The target was a ferrous iron transporter FeoA-like domain-containing protein from Acidithiobacillus, with the sequence: MTQVLSPHRLSSARAGEQVEICAIQTSAQERRRLLGLGLRPGCLAQICQGPNAQGAVLQIGSVRIALGRPWLESIAVRRFGGPTLKAGNRQDD

The starting design was a 90-residue minibinder, with the sequence: SNLKKKIVEYFLFNPKKKVNLTPKVISDIKKLLKGEKPSSKLLKKDLIKSFEIIKDGGTIHILIRVEESKENEKRVWNLFQEIKKILKKQ

This is the structural model for those sequences.
Amino acid sequence: MTQVLSPHRLSSARAGEQVEICAIQTSAQERRRLLGLGLRPGCLAQICQGPNAQGAVLQIGSVRIALGRPWLESIAVRRFGGPTLKAGNRQDD
Amino acid sequence: SNLKKKIVEYFLFNPKKKVNLTPKVISDIKKLLKGEKPSSKLLKKDLIKSFEIIKDGGTIHILIRVEESKENEKRVWNLFQEIKKILKKQ
Repeated sequence: MTQVLSPHRLSSARAGEQVEICAIQTSAQERRRLLGLGLRPGCLAQICQGPNAQGAVLQIGSVRIALGRPWLESIAVRRFGGPTLKAGNRQDD
Repeated sequence: SNLKKKIVEYFLFNPKKKVNLTPKVISDIKKLLKGEKPSSKLLKKDLIKSFEIIKDGGTIHILIRVEESKENEKRVWNLFQEIKKILKKQ
């Protein structure tokens, strides 16, 4: 019953989920570009669209990164918590 | 004060496979981003506040800025698919 500790591909994450980036298993050049946008091991990403056959959109801080499906197969993530209902689920007054 | 951001940046990475990035392909993408392709009614409005196209060999990525909303999130997703269609036809 320790499945939540294993990394999985970003392509297998659920819509709306928050994930921690574990590894970027691309070429060094591609990895440097993603790192420059803030997509790096240890960062938290909110999934805004997908993942599905057309790709996904991740939010990292104030930036959103749209990735086609082949990119999703190259990024290892782990679930950061349960279903993420966004940080402001409760009313902010 | 940490006001919610009204403008969101999207970096569109597409596709990983190499494509022939001719001036015509780039022009077609620019027209789409400017809302100058009438066949896409959902994209003719001023969805995109600004954009930058960066090509790197056989790959392309696009920075766009849009107002944050759930409707615009869907529009950006559709725009992303339209860009992929342009790239596939070449």

The site centred on a target strand, V63 to L67, which paired with the binder's first strand through backbone hydrogen bonds. On one side, target helices presented the hydrophobic L34, L37 and W71 beside the charged E30 and R33. On the other, target Q49 and Q54 to V57 met the binder's second helix.

Every structure and binding outcome described here was predicted computationally, and none was measured. Each variant made one change to the incumbent, the best design up to that point, and was compared with it.

## Variant 1: E68Y

E68Y replaced a binder loop glutamate that formed a salt bridge with target R64. Predicted affinity was severely compromised. The variant could not be placed on the target with confidence, probably because a neutral tyrosine could not supply the charge that had paired with the arginine.

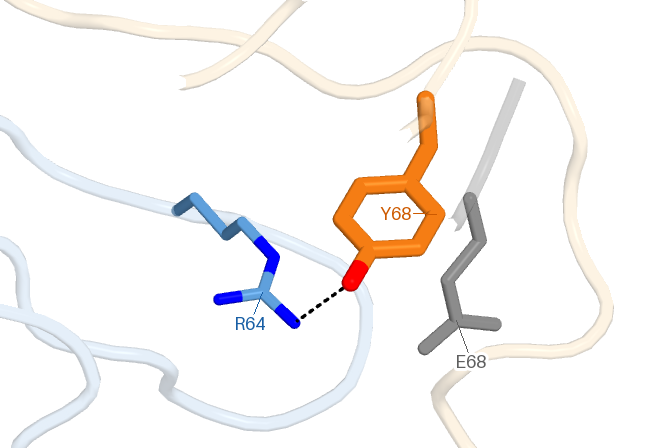
E68Y is shown beside target R64, with the old side chain in gray, the new one in orange and the target residue in blue. The close-ups each come from a single predicted structure, whose polar contacts are dashed; the description keeps to bonds found in a majority of the models.

## Variant 2: F13Y

F13Y added a hydroxyl to a first-strand residue that lay against target L34, L37, I65, L67 and W71 and paired its backbone with A66. After the change, computed affinity was lower. Tyrosine kept all these contacts, suggesting that the cost lay in bringing a polar group into a hydrophobic pocket.

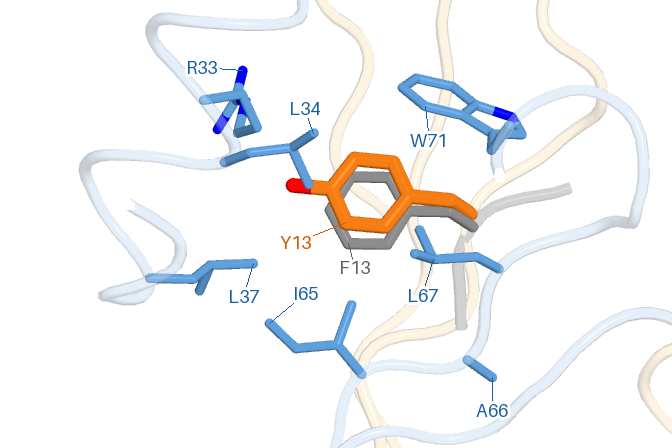
F13Y is shown among target L34, L37, I65, L67 and W71.

## Variant 3: E9F

E9F altered a first-strand residue whose backbone hydrogen-bonded to that of target R64. This variant was predicted to be a much weaker binder than the incumbent. No reliable binding mode emerged. Phenylalanine can form the same backbone bond, so the original contact did not explain the loss.

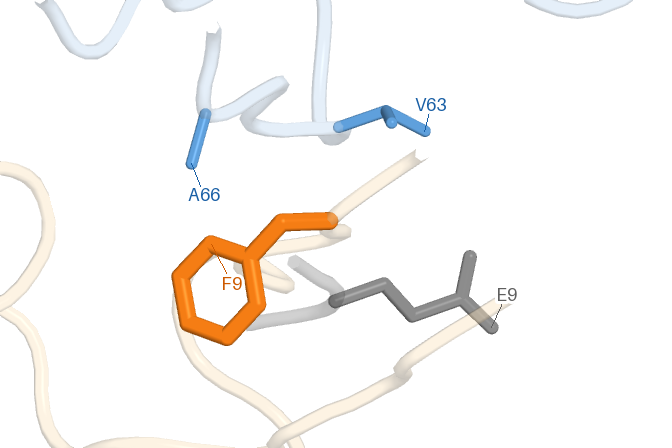
E9F is overlaid on the earlier design's pose, near target V63 and A66.

## Variant 4: F80G

F80G removed a second-helix side chain that rested on target A66, L67 and G68. With this change, the modelled binder held the target far less firmly, and its position was uncertain. Glycine presumably gave up the packing of the ring and may also have destabilised the helix.

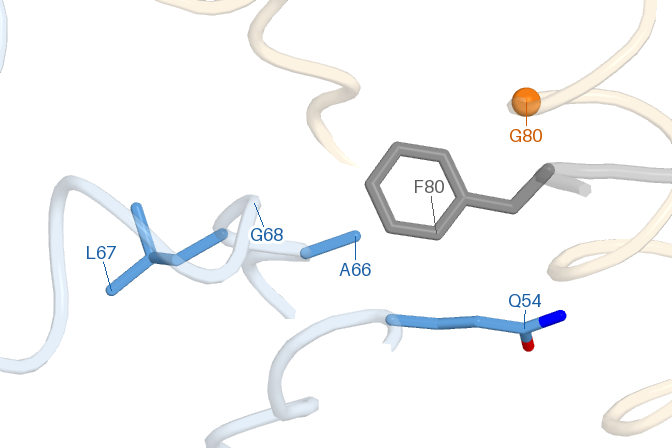
F80G is shown with target Q54, A66, L67 and G68.

## Variant 5: L12N

L12N put an amide in place of a first-strand leucine that touched target A66. The model indicated a greatly weakened interface and gave no dependable complex. Asparagine is polar and forms strands poorly, and either property could have made it a bad neighbour for the alanine's methyl group.

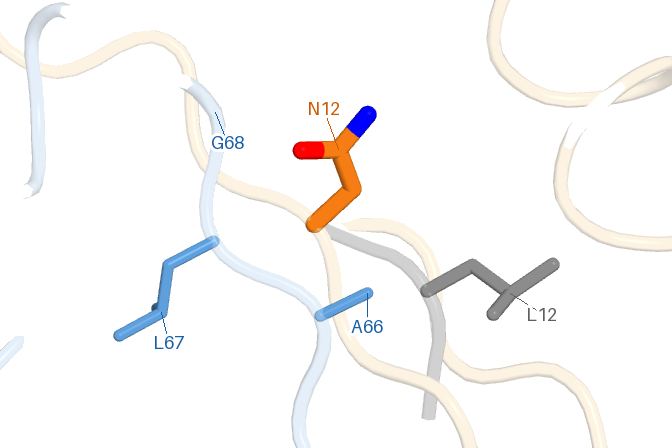
L12N is shown beside target A66, L67 and G68.

## Variant 6: Q81N

Q81N shortened a second-helix side chain that leaned on target Q54. The change scarcely moved predicted binding and was not retained. Asparagine still reached the same target residue, so this contact appeared to tolerate either length of amide.

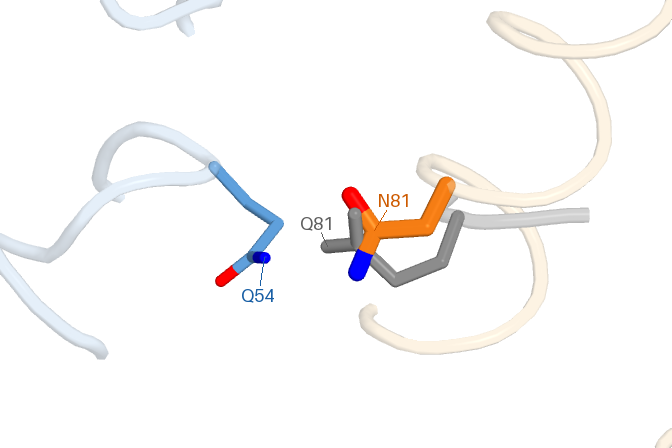
Q81N is shown next to target Q54.

## Variant 7: L12M

L12M exchanged the binder leucine against target A66 for a flexible, unbranched side chain. Predicted affinity was reduced, and the binding geometry was unresolved. The penalty was smaller than with asparagine, which suggested that hydrophobicity helped here but that leucine's shape also mattered.

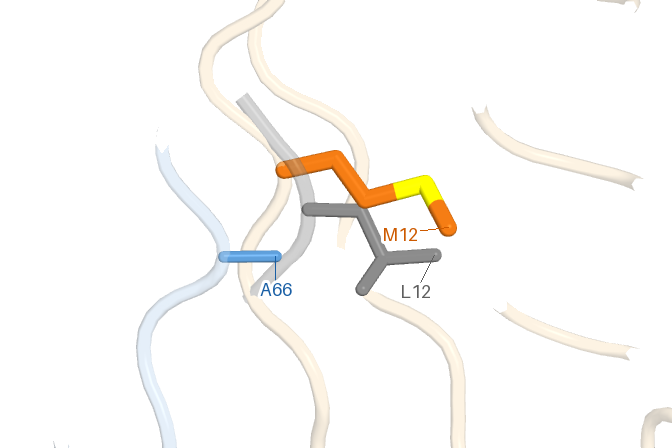
L12M is shown with target A66.

## Variant 8: F13R

F13R introduced a positive charge where the binder's phenylalanine met target L34, L37, I65, L67 and W71. Afterwards, computed affinity was far lower. No trustworthy pose was obtained, plausibly because the guanidinium group would have had to shed water among nonpolar side chains.

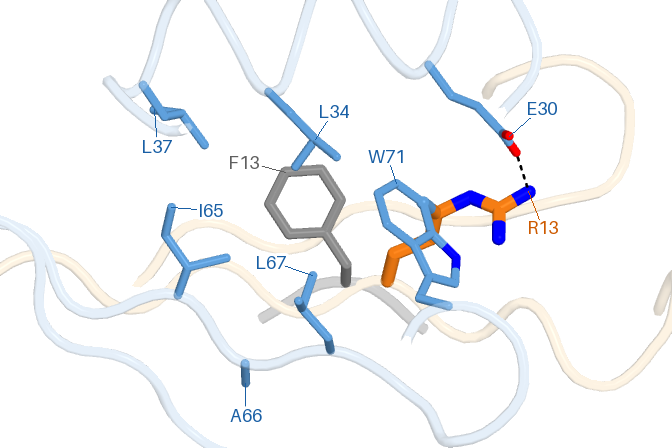
F13R is shown among target E30, L34, L37, I65, L67 and W71.

## Variant 9: E73Y

E73Y replaced a second-helix glutamate that sat against target Q49. The variant was expected to bind much more weakly than the incumbent. Its contacts could not be assigned reliably. The ring may have been too bulky, or the negative charge may have been useful near target R64.

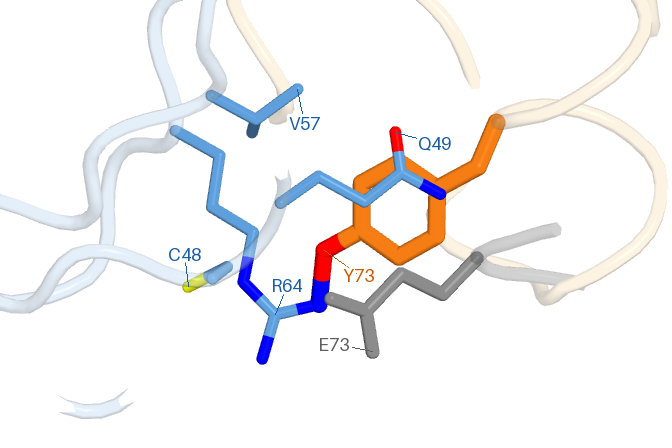
E73Y is shown with target C48, Q49, V57 and R64.

## Variant 10: E73F

E73F substituted a wholly nonpolar ring for the same binder glutamate beside target Q49. With it, the predicted hold on the target was much looser, and no convincing arrangement was found. Tyrosine's hydroxyl was therefore an unlikely culprit, although added bulk and lost charge could not be told apart.

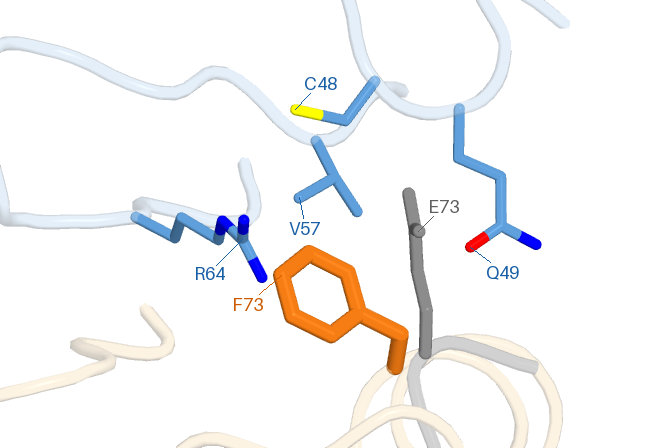
E73F is shown near target C48, Q49, V57 and R64.

## Variant 11: F11H

F11H changed a first-strand residue that contacted target L37 and V63 and shared backbone hydrogen bonds with R64 and A66. The model indicated a stronger interface, and this variant became the incumbent. Histidine preserved those contacts, while binder E73 gained a salt bridge with target R64. A smaller, more polar ring may have let the binder settle differently, though the local contacts did not explain the gain.

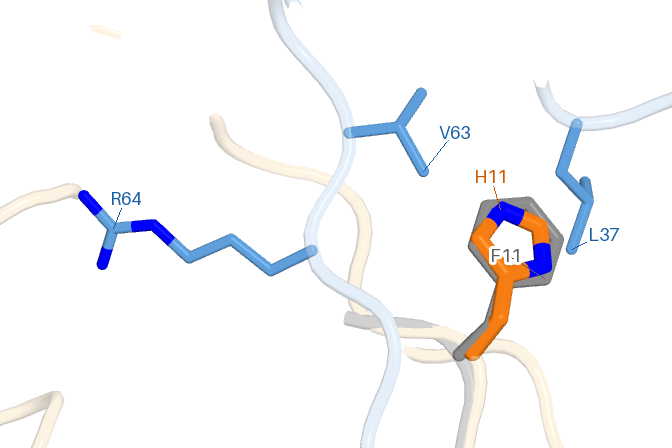
F11H is shown beside target L37, V63 and R64.

## Variant 12: F80L

F80L, made with F11H in place, shrank the binder side chain covering target A66, L67 and G68. The change impaired predicted binding. Leucine only grazed target A66, and binder K84 lost its hydrogen bond to the backbone of target Q54, although binder F13 gained a backbone hydrogen bond to target W71. Together with the larger loss for glycine, this implied that the surface favoured a broad side chain.

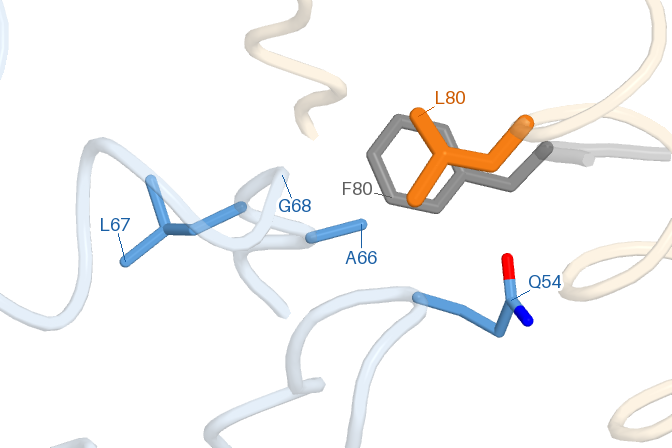
F80L is shown with target Q54, A66, L67 and G68.

## Variant 13: F13D

F13D placed a short acidic group where the binder's ring now touched target R33 as well as L34, L37, I65, L67 and W71. Predicted affinity was sharply reduced, with no well-defined complex. Any attraction to the arginine was probably outweighed by lost packing and the cost of burying a carboxylate.

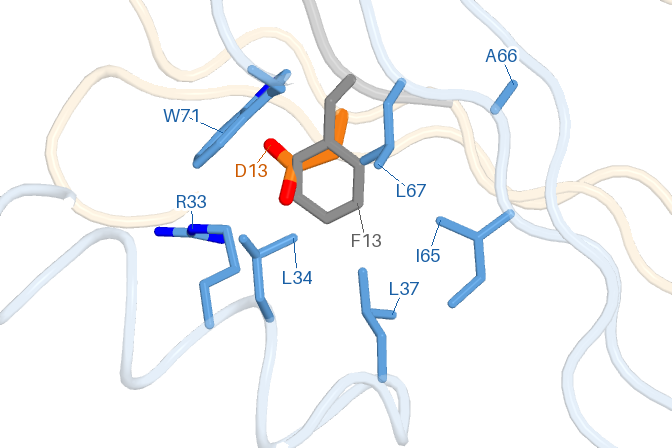
F13D is shown among target R33, L34, L37, I65, L67 and W71.

## Variant 14: E9Y

E9Y replaced the binder glutamate whose backbone paired with target R64. After this change, modelled affinity was much lower, and the binder's placement was doubtful. Both aromatic replacements had thus fared poorly, hinting at a role for glutamate's charge or slimmer shape that the backbone contact did not reveal.

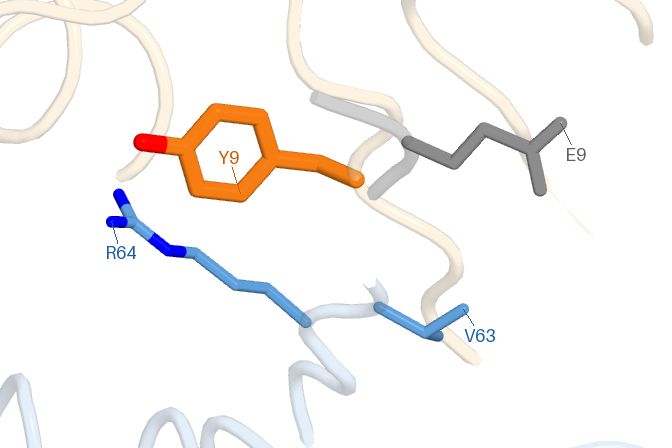
E9Y is overlaid on the earlier design's pose, beside target V63 and R64.

## Variant 15: P15K

P15K altered a binder loop proline that only brushed target W71. The variant was predicted to be a stronger binder than the incumbent and succeeded it. The lysine lay against target E30 and W71, forming a salt bridge with E30 as binder K16 lost its own. Binder D56 gained packing against target Q29, while binder H11 lost contact with target V63. Lysine probably suited this spot by offering a hydrocarbon stem to the tryptophan and a charged tip to the glutamate.

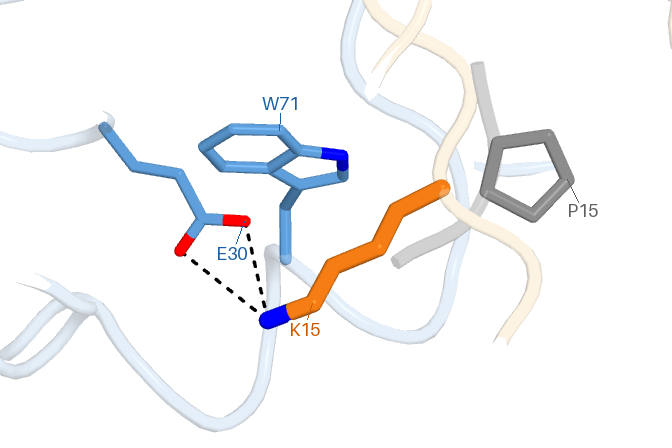
P15K is shown with target E30 and W71.

## Variant 16: F13Q

F13Q was made in the design carrying F11H and P15K, where binder F13 filled the same pocket and paired its backbone with target A66 and G68. With glutamine, the binder was predicted to hold the target far less firmly. No credible pose resulted. Even an uncharged polar side chain thus seemed unable to replace the ring among these hydrophobic neighbours.

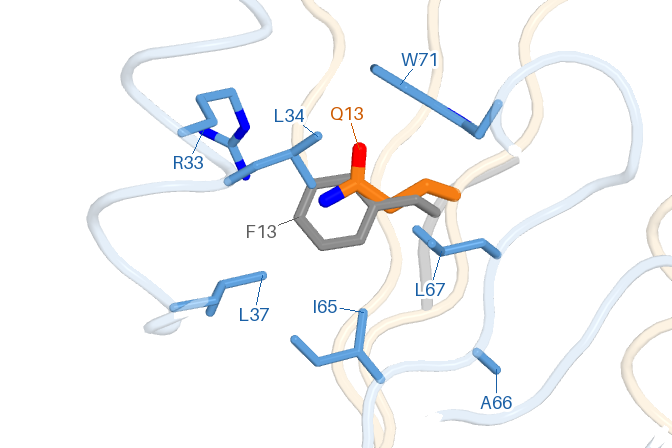
F13Q is shown among target R33, L34, L37, I65, L67 and W71.

## Variant 17: K17G

K17G removed a binder loop side chain that had no persistent contact with the target. The modelled interface was strengthened, and the change was carried forward. Glycine made a backbone hydrogen bond to target E30, while binder K16 regained its salt bridge to that residue and packed against target T26. Binder D56 traded its earlier contacts with target Q29 for a backbone hydrogen bond, and binder T59 lost a hydrogen bond to target E30. Glycine's conformational freedom probably let the loop fit the target helix more closely.

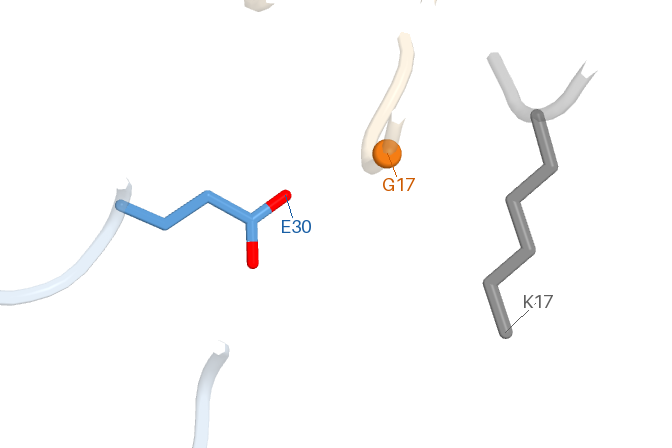
K17G is shown near target E30, with the old binder superimposed on the new pose.

## Variant 18: K37G

K37G replaced a lysine in another binder loop, also without lasting target contact. Predicted binding was essentially unchanged, and the incumbent stood. Glycine likewise made no regular contact, consistent with a position outside the interface.

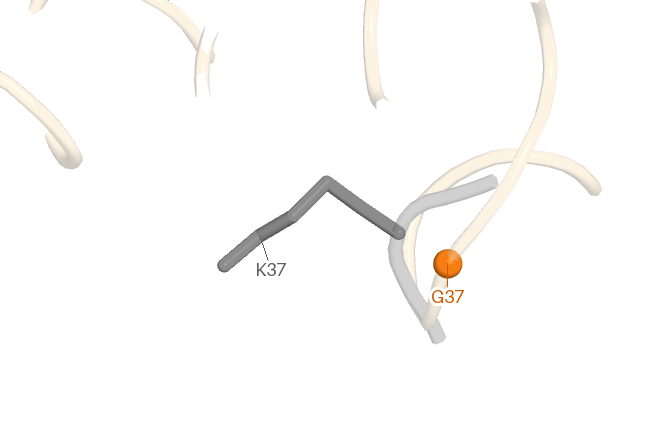
K37G is shown with no target residue near enough to be drawn.

## The resulting design and its interface

The best design overall combined F11H, P15K and K17G. It had a confidently modelled interface and was predicted to bind far better than the starting design.

Its sequence was: SNLKKKIVEYHLFNKKGKVNLTPKVISDIKKLLKGEKPSSKLLKKDLIKSFEIIKDGGTIHILIRVEESKENEKRVWNLFQEIKKILKKQ

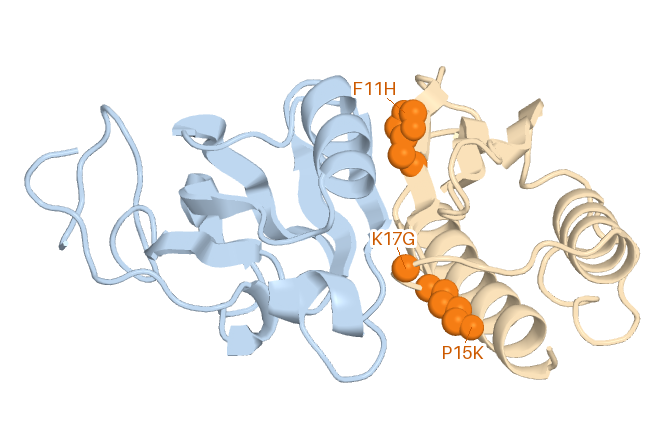
The whole final complex is shown with the target in pale blue, the binder in pale orange and the side chains that differ from the start as orange spheres.

The predictions favoured a binder strand paired with target R64 to G68 and flanked by aromatic anchors. Binder position 13 called for phenylalanine in the pocket of target L34, L37, I65, L67 and W71, where tyrosine was worse and arginine, aspartate and glutamine far worse. Binder position 80 preferred phenylalanine to smaller residues, and position 12 preferred leucine to methionine or asparagine, although it was not among the final contacts. Binder Y10 and W77 also contributed packing but were never varied.

Around this core, the predictions favoured polar residues. Binder E68 and E73 both formed salt bridges with target R64, and aromatic replacements there or at binder E9 were best avoided. Histidine was preferred to phenylalanine at binder position 11. In the binder loop facing target E30, the favoured arrangement was lysine in place of proline at 15 and glycine at 17, with K16 supplying the final salt bridge.